# Side-chain replacements in a minibinder against a DUF3168 protein

The binder covers a patch of strands and adjoining loops on a DUF3168 domain-containing protein from Streptomycetaceae, a surface that mixes hydrophobic and charged side chains. All structures and binding outcomes here are computed, and none comes from an assay.

Target sequence: MRRDPLVFLISYLRSRLKFPPGTVTGDLVGREPGDVTVYLEHSGGFRTVRHRADRADIEYSVLHPDREKAASLAYQVRALLLEELPGTVVDGALVLDVVDVNSPKYLPDDVSREHCYGGEAAVFYIEE

Starting minibinder, 63 residues: SREKRRIRAALRAILRPAGASDRVAEAAEDFVDILPDRFLDENGEPDIPRLRRMVLLIHDFLS

In the starting model, helix 2 of the binder sets Phe31 against target Leu96, Asp97 and Phe124, and Ile34 against target Phe46, Thr48 and Phe124. Its Glu26, Glu29 and Asp30 gather around target Arg50, and Arg38 in the following loop pairs with target Asp97. From helix 3, Leu57, Ile58 and Phe61 cover a region that includes target Gly87, Leu94 and Ile126.

Each round makes one or more replacements in the binder and compares the result with the incumbent, the best design up to that point.

## 1. p.Leu62Tyr

Predicted binding with p.Leu62Tyr improves. Binder Leu62, in helix 3, only grazes target Ile126, whereas tyrosine packs against it, and binder Arg38 adds packing with target Asp97. The larger ring probably reaches a hydrophobic surface that leucine leaves mostly uncovered. The replacement is carried forward.

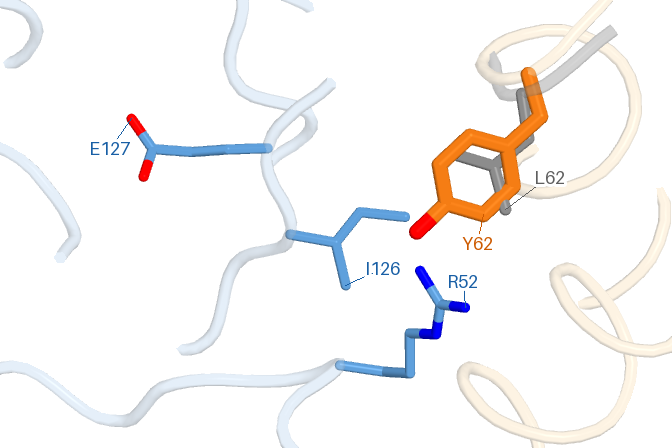
The p.Leu62Tyr site with target Arg52, Ile126 and Glu127, showing the old side chain in gray, the new one in orange and target residues in blue. Dashes in these pictures mark polar contacts in a single prediction; some don't hold up in repeat predictions, and the text doesn't count them.

## 2. p.Ile34Met

With p.Ile34Met, computed binding comes out stronger than for the incumbent. Binder Ile34, in helix 2, rests on target Phe46, Ala53 and Phe124; methionine keeps the last two and exchanges Phe46 for Asp54. A longer, unbranched hydrophobic chain may follow this surface more easily. The variant becomes the incumbent.

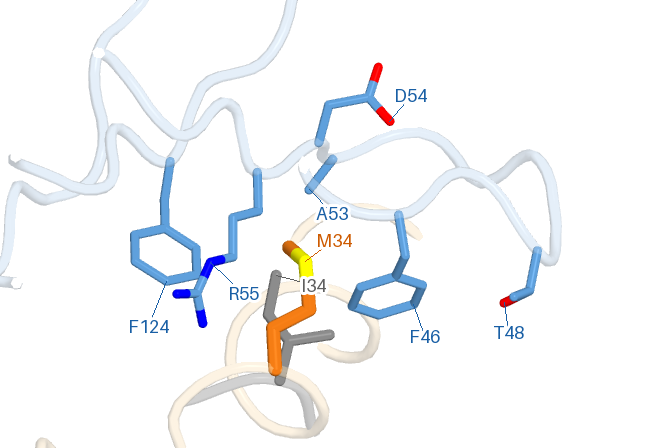
The p.Ile34Met site with target Phe46, Thr48, Ala53, Asp54, Arg55 and Phe124.

## 3. p.Leu35Ala + p.Phe39Leu + p.Leu57Gln

Taken as a whole, the p.Leu35Ala + p.Phe39Leu + p.Leu57Gln variant is expected to bind more tightly than the incumbent. In the binder's loop, Ala35 keeps target Phe124 but gives up leucine's contacts with target Asp97 and Val99. Both before and after, binder position 39 has no steady contact and position 57 only skims target Gly87 and Leu94.

Nearby, binder Met34 gains target Arg55, while binder Arg38 moves its packing from target Asp97 to Val99 and loses a hydrogen bond to the target Val98 backbone. The loop may settle more favorably, but no single replacement can be credited. All three are kept.

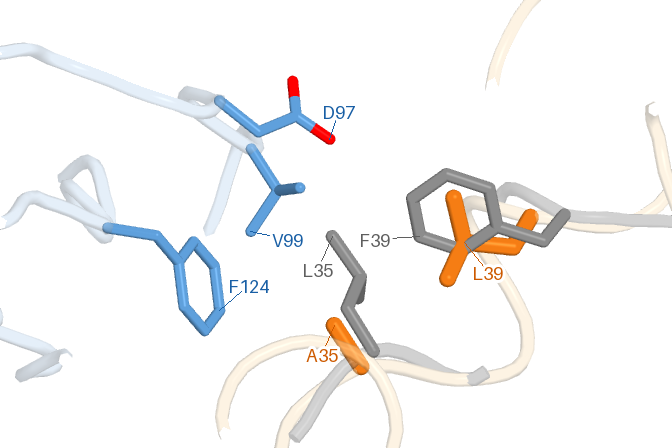
The p.Leu35Ala + p.Phe39Leu sites with target Asp97, Val99 and Phe124.

## 4. p.Phe61Ala

Against the incumbent, the p.Phe61Ala variant loses on predicted affinity. Binder Phe61 spreads across target Val89, Gly92, Ala93, Leu94, Ile126, Glu127 and Glu128, of which alanine reaches only Leu94. New packing between binder Gln57 and target Leu94 apparently cannot make up for the missing ring, and the incumbent stands.

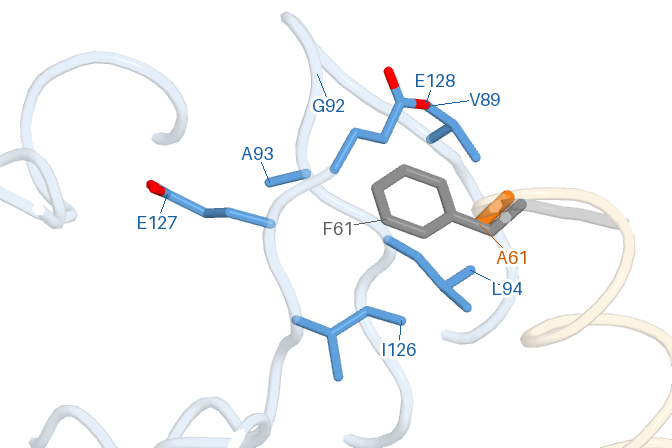
The p.Phe61Ala site with target Val89, Gly92 to Leu94 and Ile126 to Glu128.

## 5. p.Glu29Leu

According to the structural model, p.Glu29Leu leaves binding essentially unaffected. In the incumbent, binder Glu29 only brushes target Arg50 from helix 2, and leucine makes no lasting contact. The charge here seems to contribute little. The replacement is not adopted.

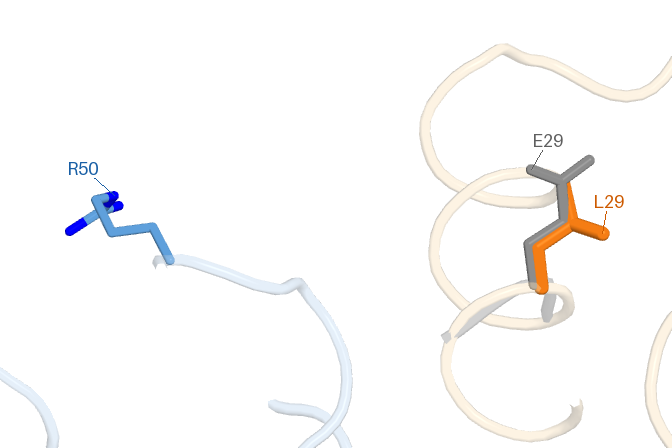
The p.Glu29Leu site with target Arg50.

## 6. p.Phe31Ile

Predicted binding with p.Phe31Ile worsens sharply. Binder Phe31 lies against target Leu96, Asp97 and Phe124, whereas isoleucine meets target Gly87 and Leu96 in a shifted pose. Binder Arg23 and Glu26 lose their hold on target Arg52. Arg23 now pairs with target Glu128, and binder Met34 gains target Leu96 and Asp97. The flat ring probably helps to position helix 2, and it is retained.

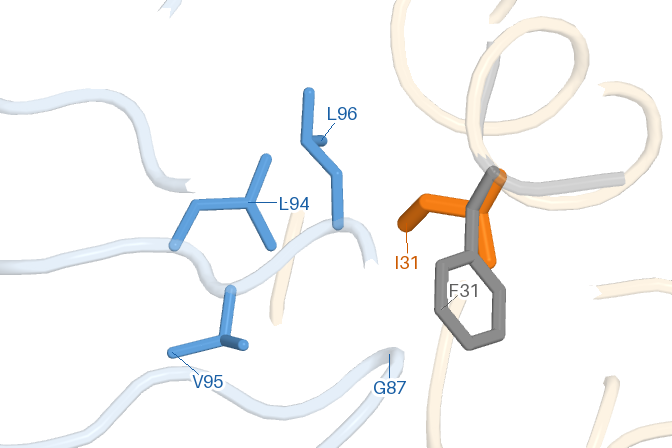
The p.Phe31Ile site with target Gly87, Leu94, Val95 and Leu96, the old binder overlaid on the new pose.

## 7. p.Asp30Ser + p.Asp33Glu + p.Arg38Val

With p.Asp30Ser + p.Asp33Glu + p.Arg38Val, modelled binding comes out weaker than for the incumbent. Binder Asp30 forms a salt bridge with target Arg50 and hydrogen bonds with target Thr48 and the backbone of Arg52 and Ala53. Serine keeps only the Ala53 bond among these and leans on Arg52.

Binder Glu33 lacks aspartate's salt bridge to target Arg50, and binder Val38 lacks arginine's to target Asp97. Lost charge pairing is a likely cause, though its cost cannot be divided among the replacements. None is kept.

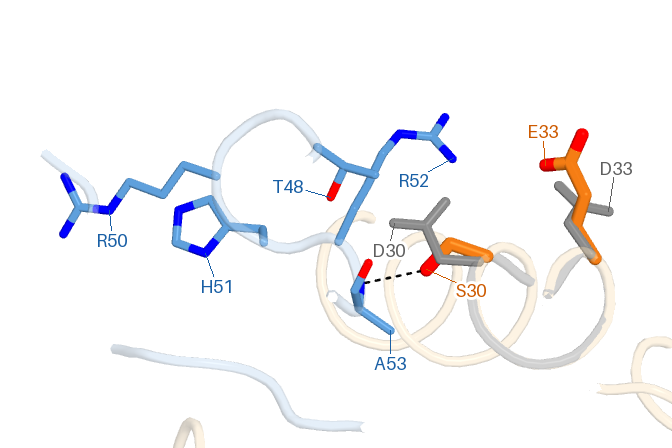
The p.Asp30Ser + p.Asp33Glu sites with target Thr48 and Arg50 to Ala53.

## 8. p.Arg50Tyr

Taken alone, p.Arg50Tyr is predicted to make binding less tight than for the incumbent. The binder's own Arg50, in helix 3, makes marginal contact with target Leu96 and Asp97, while tyrosine forms a hydrogen bond to that aspartate. The contacts do not explain the decline, although removing a positive charge near an acidic residue could contribute. Arginine stays.

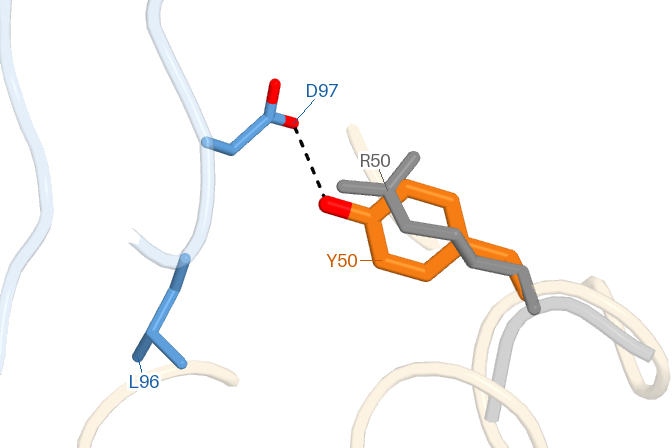
The binder's p.Arg50Tyr site with target Leu96 and Asp97.

## 9. p.Ala27Ile + p.Asp30Glu + p.Tyr62Leu

Against the incumbent, the p.Ala27Ile + p.Asp30Glu + p.Tyr62Leu variant loses on computed affinity. Binder Ile27, in helix 2, packs against target Arg52 and Ile126, which alanine hardly reaches. Binder Glu30 keeps aspartate's backbone hydrogen bonds but loses target Thr48 and Arg50, and binder Leu62 gives up target Ile126. Binder Met34 also loses target Asp54 and Arg55.

The decline agrees with the preference for tyrosine in round 1, but the other replacements may share in it. The set is dropped.

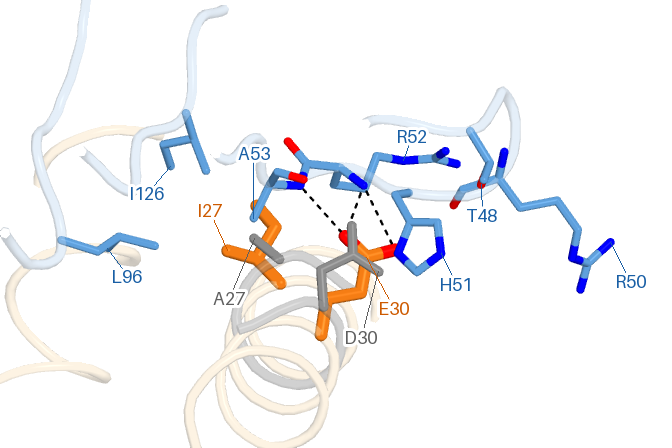
The p.Ala27Ile + p.Asp30Glu sites with target Thr48, Arg50 to Ala53, Leu96 and Ile126.

## 10. p.Met34Gln

According to the structural model, p.Met34Gln greatly decreases binding. Binder Met34 sits on target Ala53, Asp54, Arg55 and Phe124. Glutamine ends up elsewhere, against target Thr88 and Val89, with hydrogen bonds to the target backbone at Gly87 and Val89. Since the two side chains are similar in length, the polar amide probably suits the original site poorly. Methionine remains.

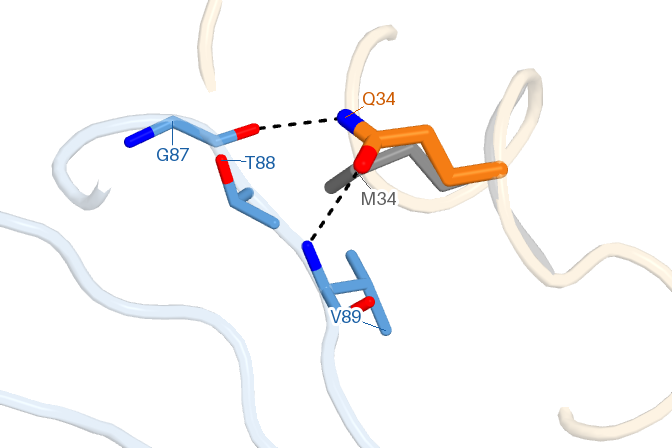
The p.Met34Gln site with target Gly87, Thr88 and Val89, the old binder overlaid on the new pose.

## 11. p.Phe31Trp

Modelled binding with p.Phe31Trp worsens greatly. Tryptophan keeps target Leu96 and Asp97 but loses Phe124. Binder Met34 also loses target Arg55, while binder Ala27 gains target Arg52. Together with round 6, this suggests that the site depends on phenylalanine's particular shape, since neither a smaller aliphatic chain nor a larger ring substitutes for it. The incumbent is unchanged.

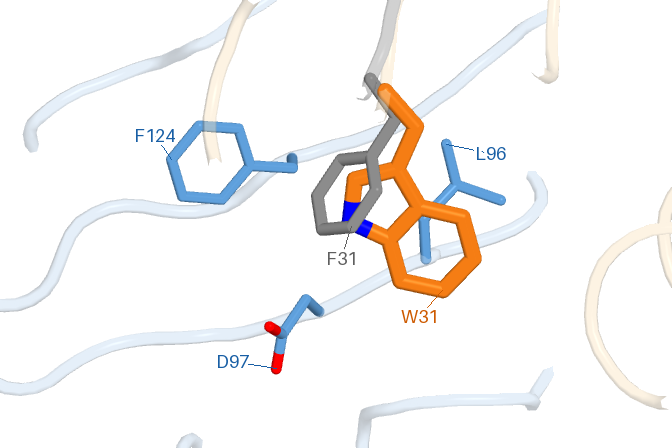
The p.Phe31Trp site with target Leu96, Asp97 and Phe124.

## 12. p.Arg23Trp + p.Asp30Phe + p.Ile58Met

With p.Arg23Trp + p.Asp30Phe + p.Ile58Met, predicted binding comes out far weaker than for the incumbent. Like their predecessors, binder Trp23 rests on target Arg52 and binder Met58 on target Leu96 and Ile126. Binder Phe30 touches target Thr48, Ala53 and Asp54 but offers none of aspartate's polar bonds, and binder Glu26 loses its salt bridge to target Arg52. Loss of this polar network is a plausible cause, although no replacement is isolated. All are discarded.

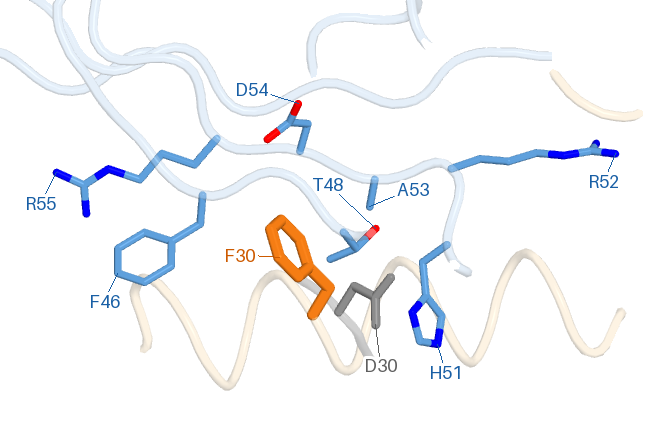
The p.Asp30Phe site with target Phe46, Thr48 and His51 to Arg55.

## 13. p.Tyr62Arg

The single p.Tyr62Arg variant is expected to bind far less tightly than the incumbent. Tyrosine's packing on target Ile126 gives way to glancing contacts with target His51, Arg52 and Ile126 to Glu128. Target Arg52 also loses its packing with binder Arg23 and its salt bridge with binder Glu26. A flexible, charged chain seems a poor substitute for the ring and may disturb that nearby target arginine. Tyrosine is kept.

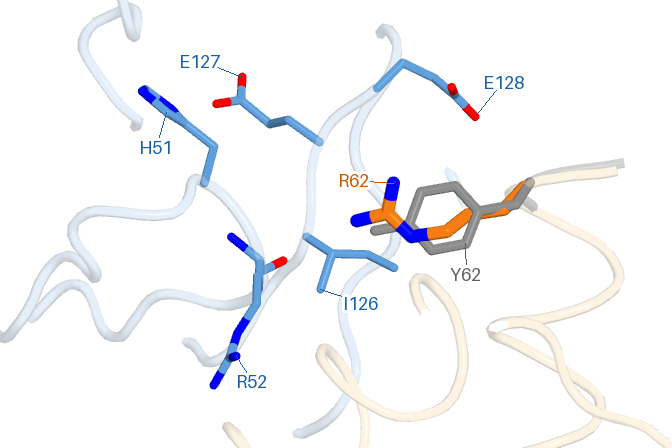
The p.Tyr62Arg site with target His51, Arg52 and Ile126 to Glu128.

## 14. p.Phe61Tyr

Against the incumbent, the p.Phe61Tyr variant roughly ties on predicted affinity. The ring still covers target Val89, Gly92, Leu94 and Ile126. It gains hydrogen bonds to the backbone of target Gly92 and Glu128 but no longer packs against target Ala93, Glu127 or Glu128. These changes may offset each other, and phenylalanine stays.

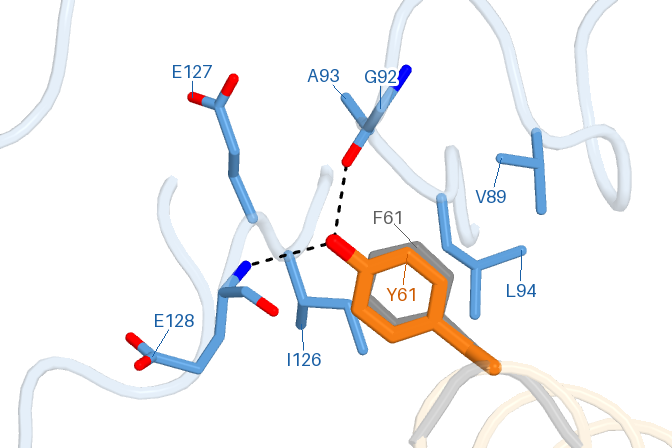
The p.Phe61Tyr site with target Val89, Gly92 to Leu94 and Ile126 to Glu128.

## 15. p.Glu26Lys + p.Met34Ala + p.Arg38Lys

According to the structural model, p.Glu26Lys + p.Met34Ala + p.Arg38Lys decreases binding by a wide margin. Charge reversal at binder position 26 removes its contacts with target Arg50 and Arg52, including the salt bridge to Arg52. Binder Ala34 retains only target Phe124, and binder Lys38 touches target Asp97 and Val99 without arginine's salt bridge. Any of these losses could matter, and none of the replacements goes forward.

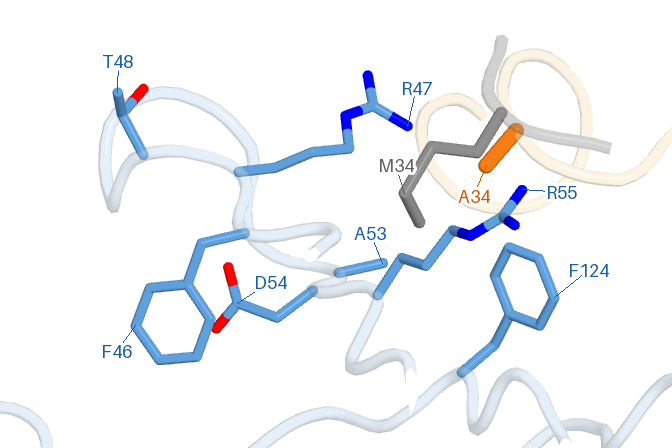
The p.Met34Ala site with target Phe46 to Thr48, Ala53 to Arg55 and Phe124.

## 16. p.Glu29Ala + p.Phe31Glu + p.Ile58Met

Computed binding with p.Glu29Ala + p.Phe31Glu + p.Ile58Met worsens severely. The variant cannot be placed reliably on the target, so its contacts are unknown. Binder Glu31 is a reasonable suspect, because the earlier pose would put its negative charge against target Leu96, Phe124 and the acidic Asp97, but its effect is not isolated. The incumbent stands.

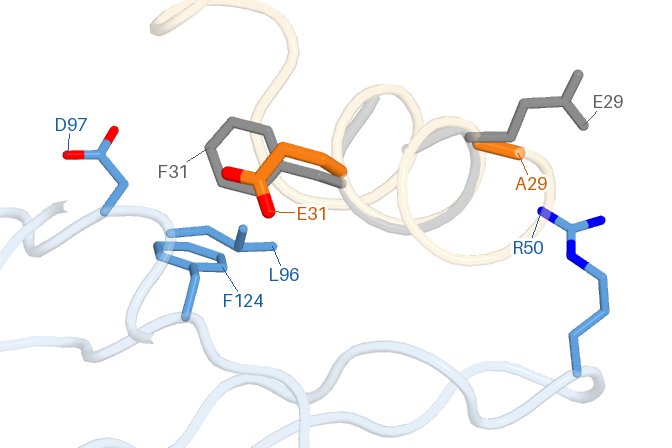
The p.Glu29Ala + p.Phe31Glu sites with target Arg50, Leu96, Asp97 and Phe124, the variant overlaid on the earlier design's pose.

## 17. p.Glu29His

With p.Glu29His, predicted binding comes out about equal to that of the incumbent. Histidine gives up glutamate's faint contact with target Arg50 and finds no steady partner, as leucine does in round 5. It is not adopted.

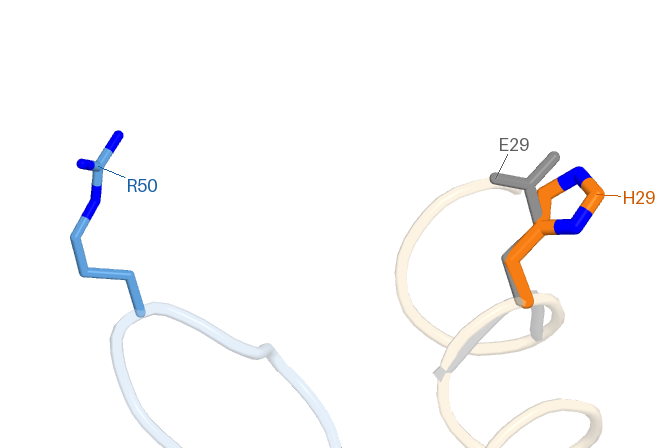
The p.Glu29His site with target Arg50.

## 18. p.Glu29Tyr

In the model, the p.Glu29Tyr variant may well bind as tightly as the incumbent. The marginal contact with target Arg50 disappears, and the large ring makes no persistent contact in its place. Binder position 29 appears to lie outside the working interface, and glutamate remains.

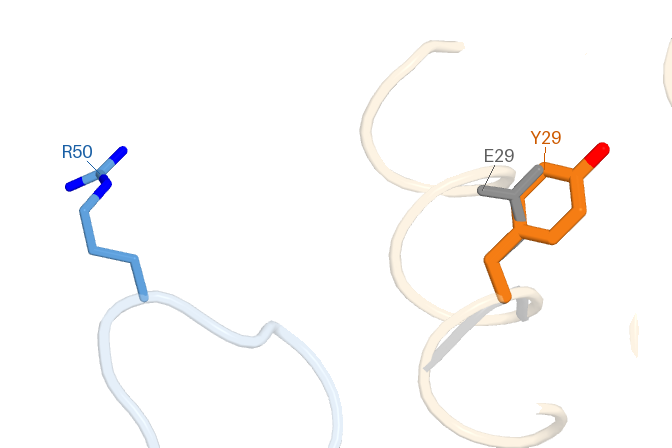
The p.Glu29Tyr site with target Arg50.

## The final design and what the predictions favor

The best design is the one from round 3, which carries p.Ile34Met + p.Leu35Ala + p.Phe39Leu + p.Leu57Gln + p.Tyr62 in place of Leu62. It is predicted to bind far better than the starting design, and its interface is modelled with confidence.

Final sequence: SREKRRIRAALRAILRPAGASDRVAEAAEDFVDMAPDRLLDENGEPDIPRLRRMVLQIHDFYS

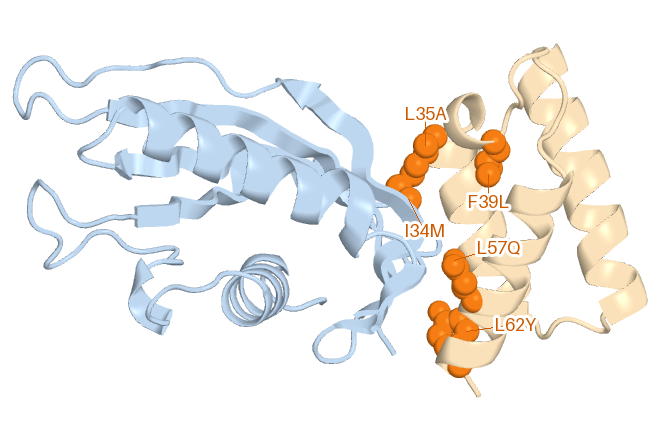
The final complex, with the target in pale blue, the binder in pale orange and side chains that differ from the start as orange spheres.

The predictions favor a closely fitted hydrophobic face on the binder. This means phenylalanine at 31 against target Leu96 and Phe124, methionine at 34 against target Ala53 to Arg55 and Phe124, phenylalanine or tyrosine at 61 across target Val89, Leu94 and Ile126, and tyrosine at 62 on target Ile126. Binder Ile58 also belongs to this face but is never varied alone, and binder Ala35, Leu39 and Gln57 are supported only as a group.

Around that face, the models favor complementary charges: binder Glu26, Asp30 and Asp33 toward target Arg50 and Arg52, and binder Arg38 toward target Asp97. This evidence comes from combined replacements, so the weight of each pair is uncertain. Binder position 50 does better with arginine than tyrosine, while position 29 tolerates varied side chains.

The predictions argue against isoleucine or tryptophan at binder position 31, glutamine at 34, alanine at 61 and arginine at 62, and against combinations that strip away the salt bridges around the hydrophobic face.